# Minibinder variants against a ParD family antitoxin

The target was a type II toxin-antitoxin system ParD family antitoxin from Alphaproteobacteria.

Target sequence: MRGAMATNVHLTPELEAFARHCVEGGRYNNMSEVVRAGLRLLQSAEEQREAFTAMLHSVAEEAERNGAAILDDVLADMDAAIDAADR

Starting binder sequence: SEMAEALRELKSVLRDIGDERARARRQYEGRLPPEDVRRVLAAFDTLIKLAAVMLERSKTGTAEEVQRLRDLIAENLEETLAFAERVARQ

The predicted pose of the binder on its target:
Amino acid sequence: MRGAMATNVHLTPELEAFARHCVEGGRYNNMSEVVRAGLRLLQSAEEQREAFTAMLHSVAEEAERNGAAILDDVLADMDAAIDAADR
Amino acid sequence: SEMAEALRELKSVLRDIGDERARARRQYEGRLPPEDVRRVLAAFDTLIKLAAVMLERSKTGTAEEVQRLRDLIAENLEETLAFAERVARQ
């Protein structure tokens, strides 16, 4: 049952050449390992984008309830945090 | 330290947001409908508020988390500038 155990994908010639270069460089054992590594990076990036989008929605909602942060106050608080982190 | 460096980079982006907000206010206030000016300035204010939230979270987070969020805010500043231009053209 080949379909139950494998997913077929078509790489553009440029992506295929890149992946083969990665294998030839010795960092990856085969094309499948290159693709898996790329998908893990994509998955991580998508998770970060989703978390950021959720945070933006939460921040926008909070700003509507409580008003916007004052830029000068945030900058002053940031300077204090930088000084504390440098200790 | 890595946290202090990450916070300095976030501060740099925050200053850029403030500069662009001030520029947008000078350019559009009195020239566009007040509701359109408010929409543009609110987009910048959301990014400023996000930076404030990240500052609070830096007390319990890692420098890598702060740096990653700084990169995402910088990317969203570019999109906010594009949004402001679209509002000004309508």

All structures and binding changes described here were predicted by computation, and none was measured.

1. Lys11Leu with Leu55Val, in binder helices 1 and 2, gave a far worse predicted binder than the starting design, which served as the reference until bettered. Lys11 had lain against target Leu75 and Met78 and formed a salt bridge with Asp79, while binder Leu55 had met target Asp77 and Met78. The candidate could not be placed reliably. Losing the charge pair or shortening residue 55 could each have contributed.

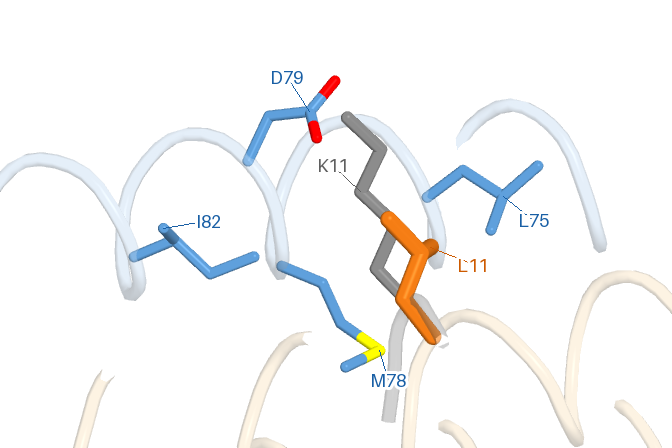
Lys11Leu, with the old side chain in gray, the new one in orange, and target Leu75, Met78, Asp79 and Ile82 in blue. These views use one predicted model apiece and draw its polar contacts as dashes; some don't hold up in repeat predictions, and the text doesn't count them.

2. Leu55Tyr and Leu69Tyr in the binder weakened predicted binding. Leu55 had rested on target Asp77 and Met78, whereas Leu69, in helix 3, had only grazed target Phe52. No dependable complex emerged, so crowding by either larger ring remained a conjecture.

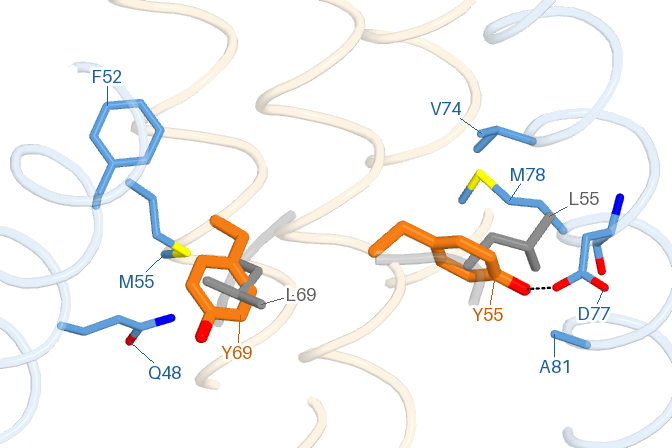
Leu55Tyr and Leu69Tyr among target residues including Phe52, Asp77 and Met78.

3. With the reference as the baseline, Asn76Phe lowered predicted affinity. Asn76, in helix 3, had contacted target Phe52. A second aromatic ring might have stacked there, but the binding mode became uncertain, suggesting that the site suited a smaller or more polar side chain.

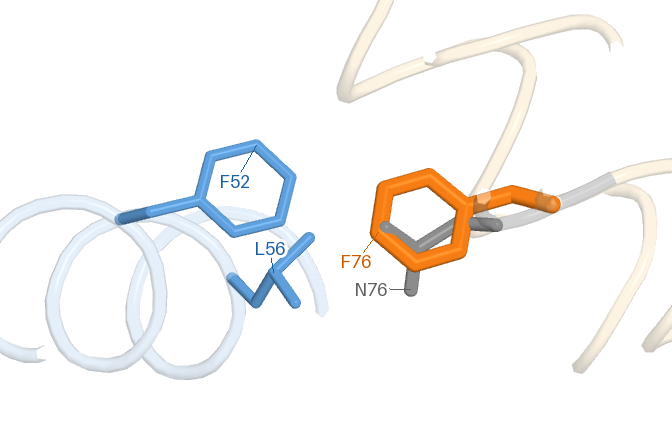
Asn76Phe beside target Phe52 and Leu56.

4. With Lys49Gly and Asn76Asp, predicted binding weakened. Lys49, in helix 2, had touched target Val59 and Ala69 and paired with Glu62. Glycine can destabilize a helix, and aspartate would put a charge beside target Phe52. The new contacts were too uncertain to support either explanation.

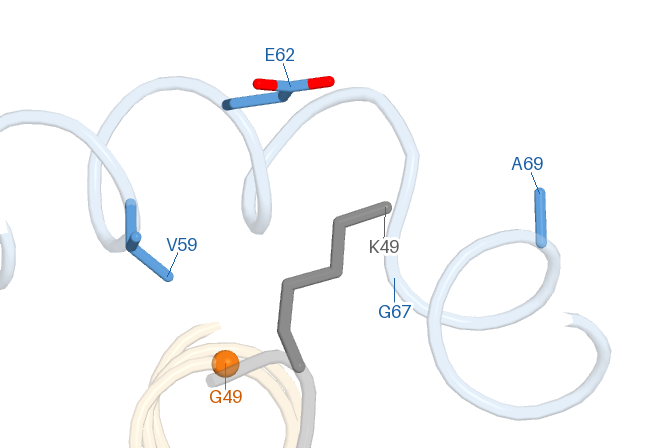
Lys49Gly with target Val59, Glu62, Gly67 and Ala69.

5. Next to the reference, the Leu72Glu variant was predicted to bind worse. Leu72 had given helix 3 a hydrophobic contact with target Phe52. The candidate had no trustworthy placement, plausibly because a carboxylate is costly to bury against a nonpolar ring.

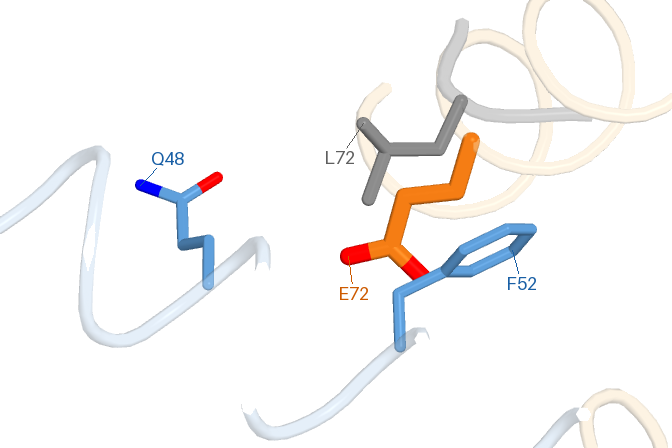
Leu72Glu laid onto the earlier design's pose, with target Gln48 and Phe52.

6. In helix 2, Leu50Phe made a worse binder by prediction. Leu50 had nestled among target Phe52, Met55 and Leu56. Although this patch was hydrophobic, a rigid ring may have been too bulky for it; no reliable geometry was available to confirm that.

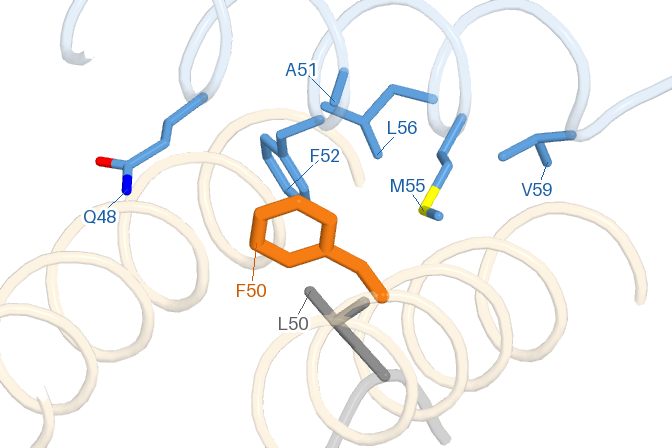
Leu50Phe facing target residues including Phe52, Met55 and Leu56.

7. Val53Met and Leu72Phe in the binder were predicted to weaken binding. Val53, in helix 2, had only brushed target Val59, and binder Leu72 had leaned on target Phe52. Both changes added bulk, but the complex was poorly defined and neither could be blamed alone.

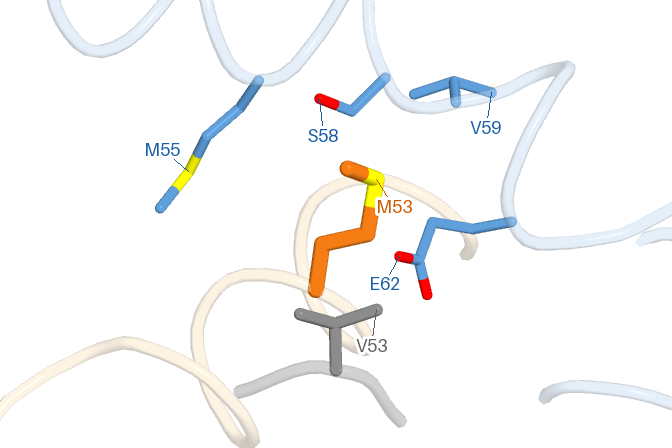
Val53Met near target Met55, Ser58, Val59 and Glu62.

8. Against the reference, Met54Ile with Ile73Leu raised predicted affinity. Met54, in helix 2, had made no consistent contact, while Ile54 lightly touched target Phe52. Leu73 kept its predecessor's contact with that ring. Nearby, binder Leu69 settled onto target Phe52 and binder Leu72 reached target Arg49. The pair may have seated helix 3 more snugly, and both changes were carried into the new reference.

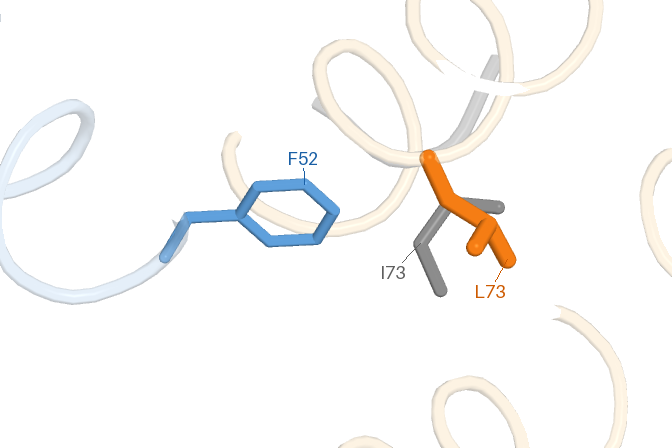
Ile73Leu beside target Phe52.

9. With Leu69Met, predicted binding held about steady. Residue 69 moved from target Phe52 to Met55. Binder Arg57 also reached target Met55 and binder Arg68 formed a hydrogen bond with target Gln48, while binder Thr46 left target Ala60. The flexible methionine apparently traded comparable contacts, and the reference kept leucine.

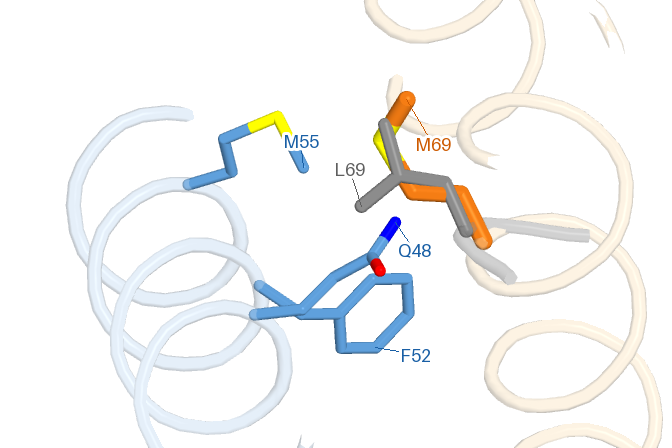
Leu69Met with target Gln48, Phe52 and Met55.

10. Compared with the reference, the variant carrying Leu14His and Leu73Ser was expected to bind far worse. Leu14, in helix 1, had filled a hydrophobic cluster of target Leu71, Val74, Leu75 and Met78, and binder Leu73 had covered target Phe52. No credible arrangement remained. Polar groups probably suited these greasy surfaces poorly, though the two effects were not separated.

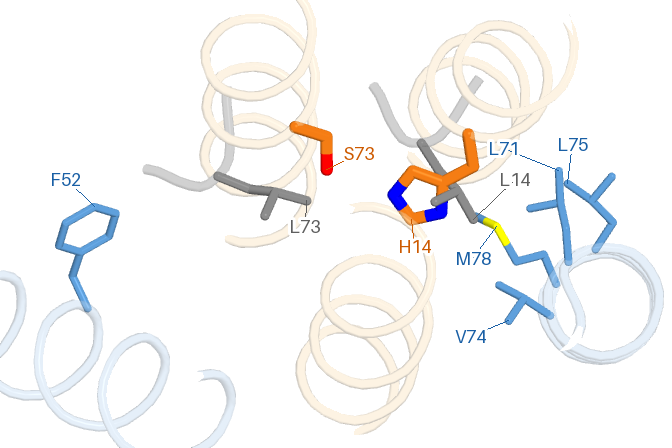
Leu14His and Leu73Ser with target Phe52, Leu71, Val74, Leu75 and Met78.

11. In helix 2, Ile54Phe produced a worse predicted binder. The ring engaged target Phe52 and Met55, where isoleucine had hardly reached Phe52. However, binder Arg68, Leu69 and Leu72 lost their respective contacts with target Gln48, Phe52 and Arg49. The larger residue seemed to gain its packing at the expense of helix 3.

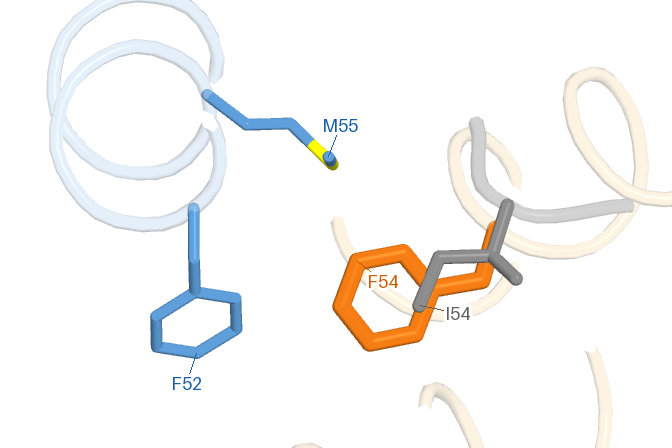
Ile54Phe beside target Phe52 and Met55.

12. Leu50Ala in the binder strengthened predicted binding. Leucine had pressed on target Phe52, Met55 and Leu56, whereas alanine only skimmed Met55, Leu56 and Val59. Binder Thr46 shifted from target Ala60 to Leu56, binder Asn76 also reached Leu56, and binder Leu72 gained target Gln48. A small, helix-favoring residue may have let its neighbors approach, consistent with the poorer result for phenylalanine here. Ala50 joined the reference.

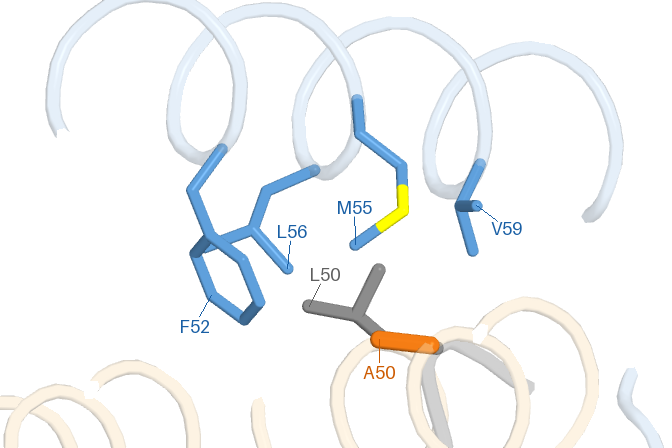
Leu50Ala facing target Phe52, Met55, Leu56 and Val59.

13. Relative to the reference, Gly18Leu sharply lowered predicted affinity. Gly18, in helix 1, had scarcely met target Leu71. Leucine contacted both Leu71 and Leu75, but binder Asp45, Lys49 and Arg68 parted from target Ala68, Ala69 and Gln48, respectively. Filling this space may have wedged the target out of position.

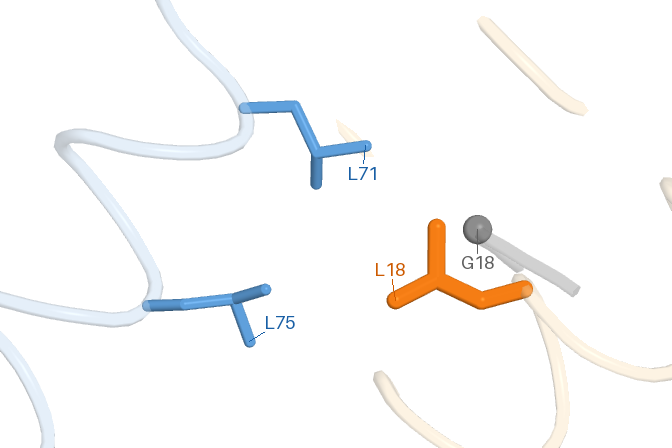
Gly18Leu beside target Leu71 and Leu75.

14. With Leu73Phe, modelled binding weakened. Residue 73 still lay against target Phe52, and binder Leu47 and Ile54 gained target Leu56 and Met55, respectively. Yet binder Lys49 lost its salt bridge to target Glu62, and binder Arg68 left target Gln48. The ring appeared to shift the fit unfavorably.

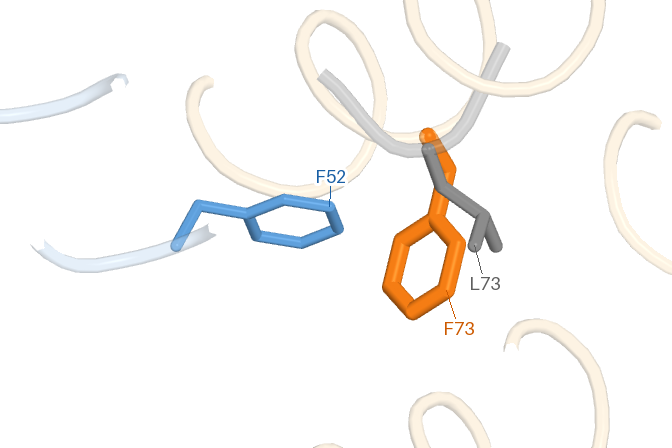
Leu73Phe next to target Phe52.

15. Beside the reference, the variant with Ser1Met and Asp45Met was predicted to bind worse. The terminal Ser1 had formed hydrogen bonds with target Asp86 and the backbone of Ala85; methionine merely brushed those residues. In helix 2, residue 45 exchanged target Ala68 for Glu64, Gly67 and Ile70. Binder Thr46 regained target Ala60, while binder Lys49 lost target Ala69. Either the missing hydrogen bonds or the rearranged packing could have been responsible.

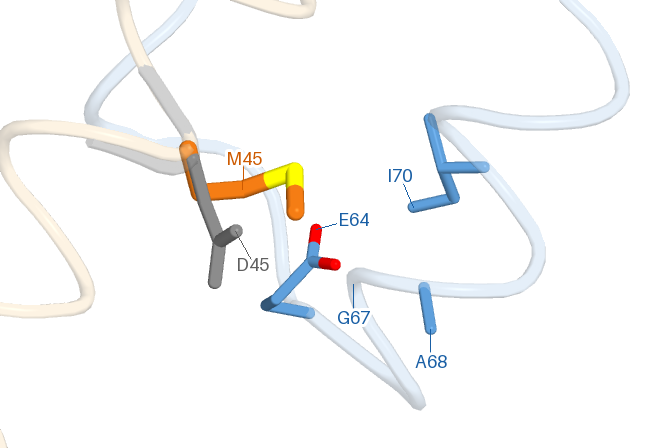
Asp45Met with target Glu64, Gly67, Ala68 and Ile70.

16. In helix 3, Glu75Asp was predicted to be a roughly neutral change. Glutamate had formed a salt bridge with target Arg49, and the shorter aspartate made no lasting contact. That pair probably contributed little, as is common where water competes for charges. The reference retained Glu75.

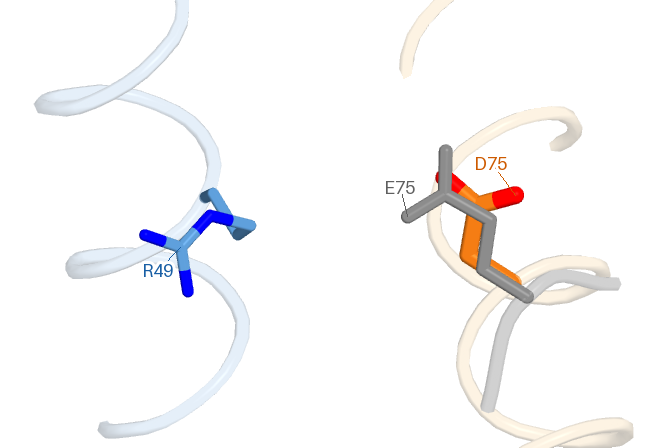
Glu75Asp near target Arg49.

17. Lys49Ala in the binder strengthened computed binding. Alanine kept the contact with target Val59 but gave up Ala69 and the salt bridge to Glu62, while binder Arg15 gained target Leu75. These contacts did not readily explain the gain. Alanine may have combined a compact fit with helix support, which the glycine in candidate 4 would not have offered. Ala49 was carried forward.

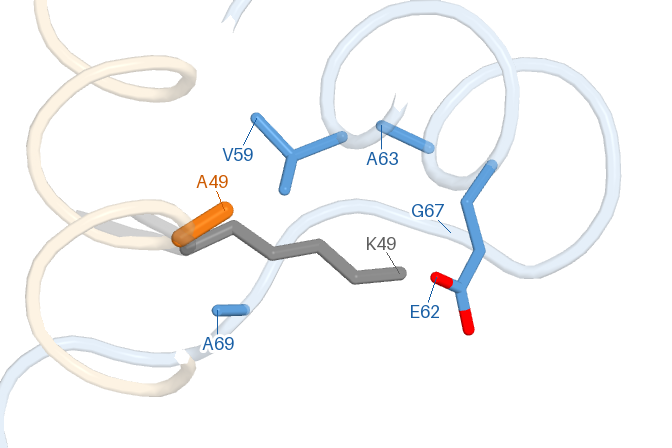
Lys49Ala among target residues including Val59, Glu62 and Ala69.

18. With the reference as the baseline, Leu55Tyr greatly lowered predicted affinity. Tyrosine preserved the contacts with target Asp77 and Met78, adding Val74 and a hydrogen bond to Asp77. Binder Leu14, however, lost target Val74 and Leu75. Binder Asp45 slid from target Ala68 to Gly67, and binder Thr46 picked up target Val59 and Ala60. The ring probably displaced the target's hydrophobic cluster from Leu14, at a cost the new contacts did not repay.

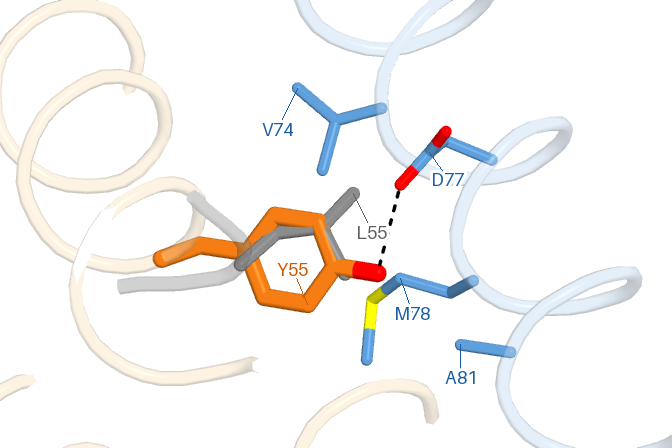
Leu55Tyr, with the old binder laid onto the new pose, beside target Val74, Asp77, Met78 and Ala81.

19. With Ala49Tyr and Ala50Pro, predicted binding weakened greatly. The alanines had touched target Val59 and Met55, respectively. Tyrosine added target Glu62, Ala63 and Ile70, with a hydrogen bond to Glu62, and proline added target Leu56. Binder Ile48 also reached target Ile70, but binder Leu14 lost target Leu71, Val74 and Leu75. Tyrosine's bulk, proline's tendency to distort a helix, or both may have disturbed that cluster.

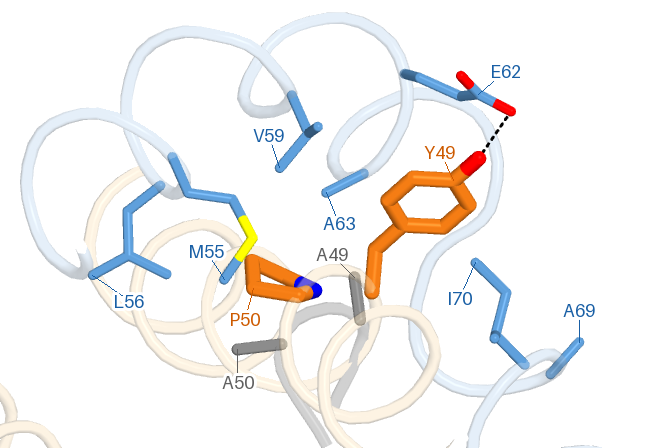
Ala49Tyr and Ala50Pro with target residues including Met55, Leu56, Val59 and Glu62.

The best design overall was candidate 17, which carried Lys49Ala, Leu50Ala, Met54Ile and Ile73Leu. It had a confidently modelled interface and was predicted to bind far better than the start.

Final binder sequence: SEMAEALRELKSVLRDIGDERARARRQYEGRLPPEDVRRVLAAFDTLIAAAAVILERSKTGTAEEVQRLRDLLAENLEETLAFAERVARQ

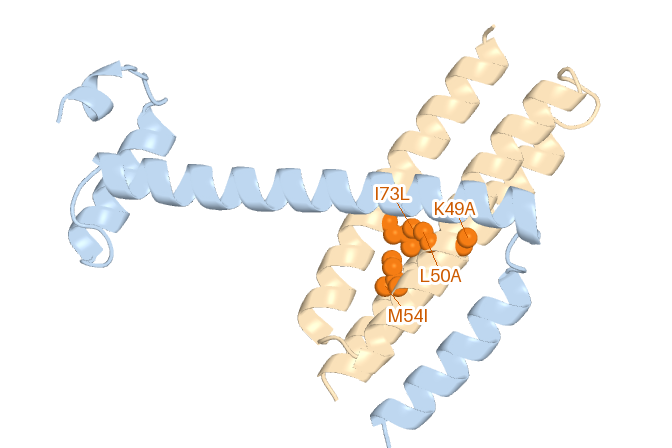
The whole final complex, with the target in pale blue, the binder in pale orange and the side chains that differ from the start as orange spheres.

The predictions favored aliphatic packing on two hydrophobic regions of the target. On the first, from target Leu71 to Ala85, binder Leu7, Leu10, Leu14, Ile48, Ala52 and Leu55 carried the interface. Leu14 was replaced or lost contacts in several of the largest predicted declines. Binder Lys11 and Arg8 flanked this region with salt bridges to target Asp79 and Asp86, respectively, though neither was tested alone.

On the second region, around target Phe52, Met55, Leu56 and Val59, the predictions favored alanine at binder positions 49 and 50, with Leu69, Leu72, Leu73 and Asn76 surrounding the target's ring. Ile54 and Leu73 earned their place only as a pair. Methionine was tolerated at binder position 69, and the salt bridge from position 75 appeared dispensable.

The main thing to avoid was extra bulk. Aromatic residues at binder positions 50, 54, 55, 73 and 76 each lowered predicted binding, as did leucine in place of Gly18. Glutamate at position 72 was also disfavored, while the evidence against polar residues at 14 and 73, glycine at 49 and proline at 50 came only from paired changes. Larger side chains often gained local contacts while others were lost, and the predictions favored those that left both regions seated.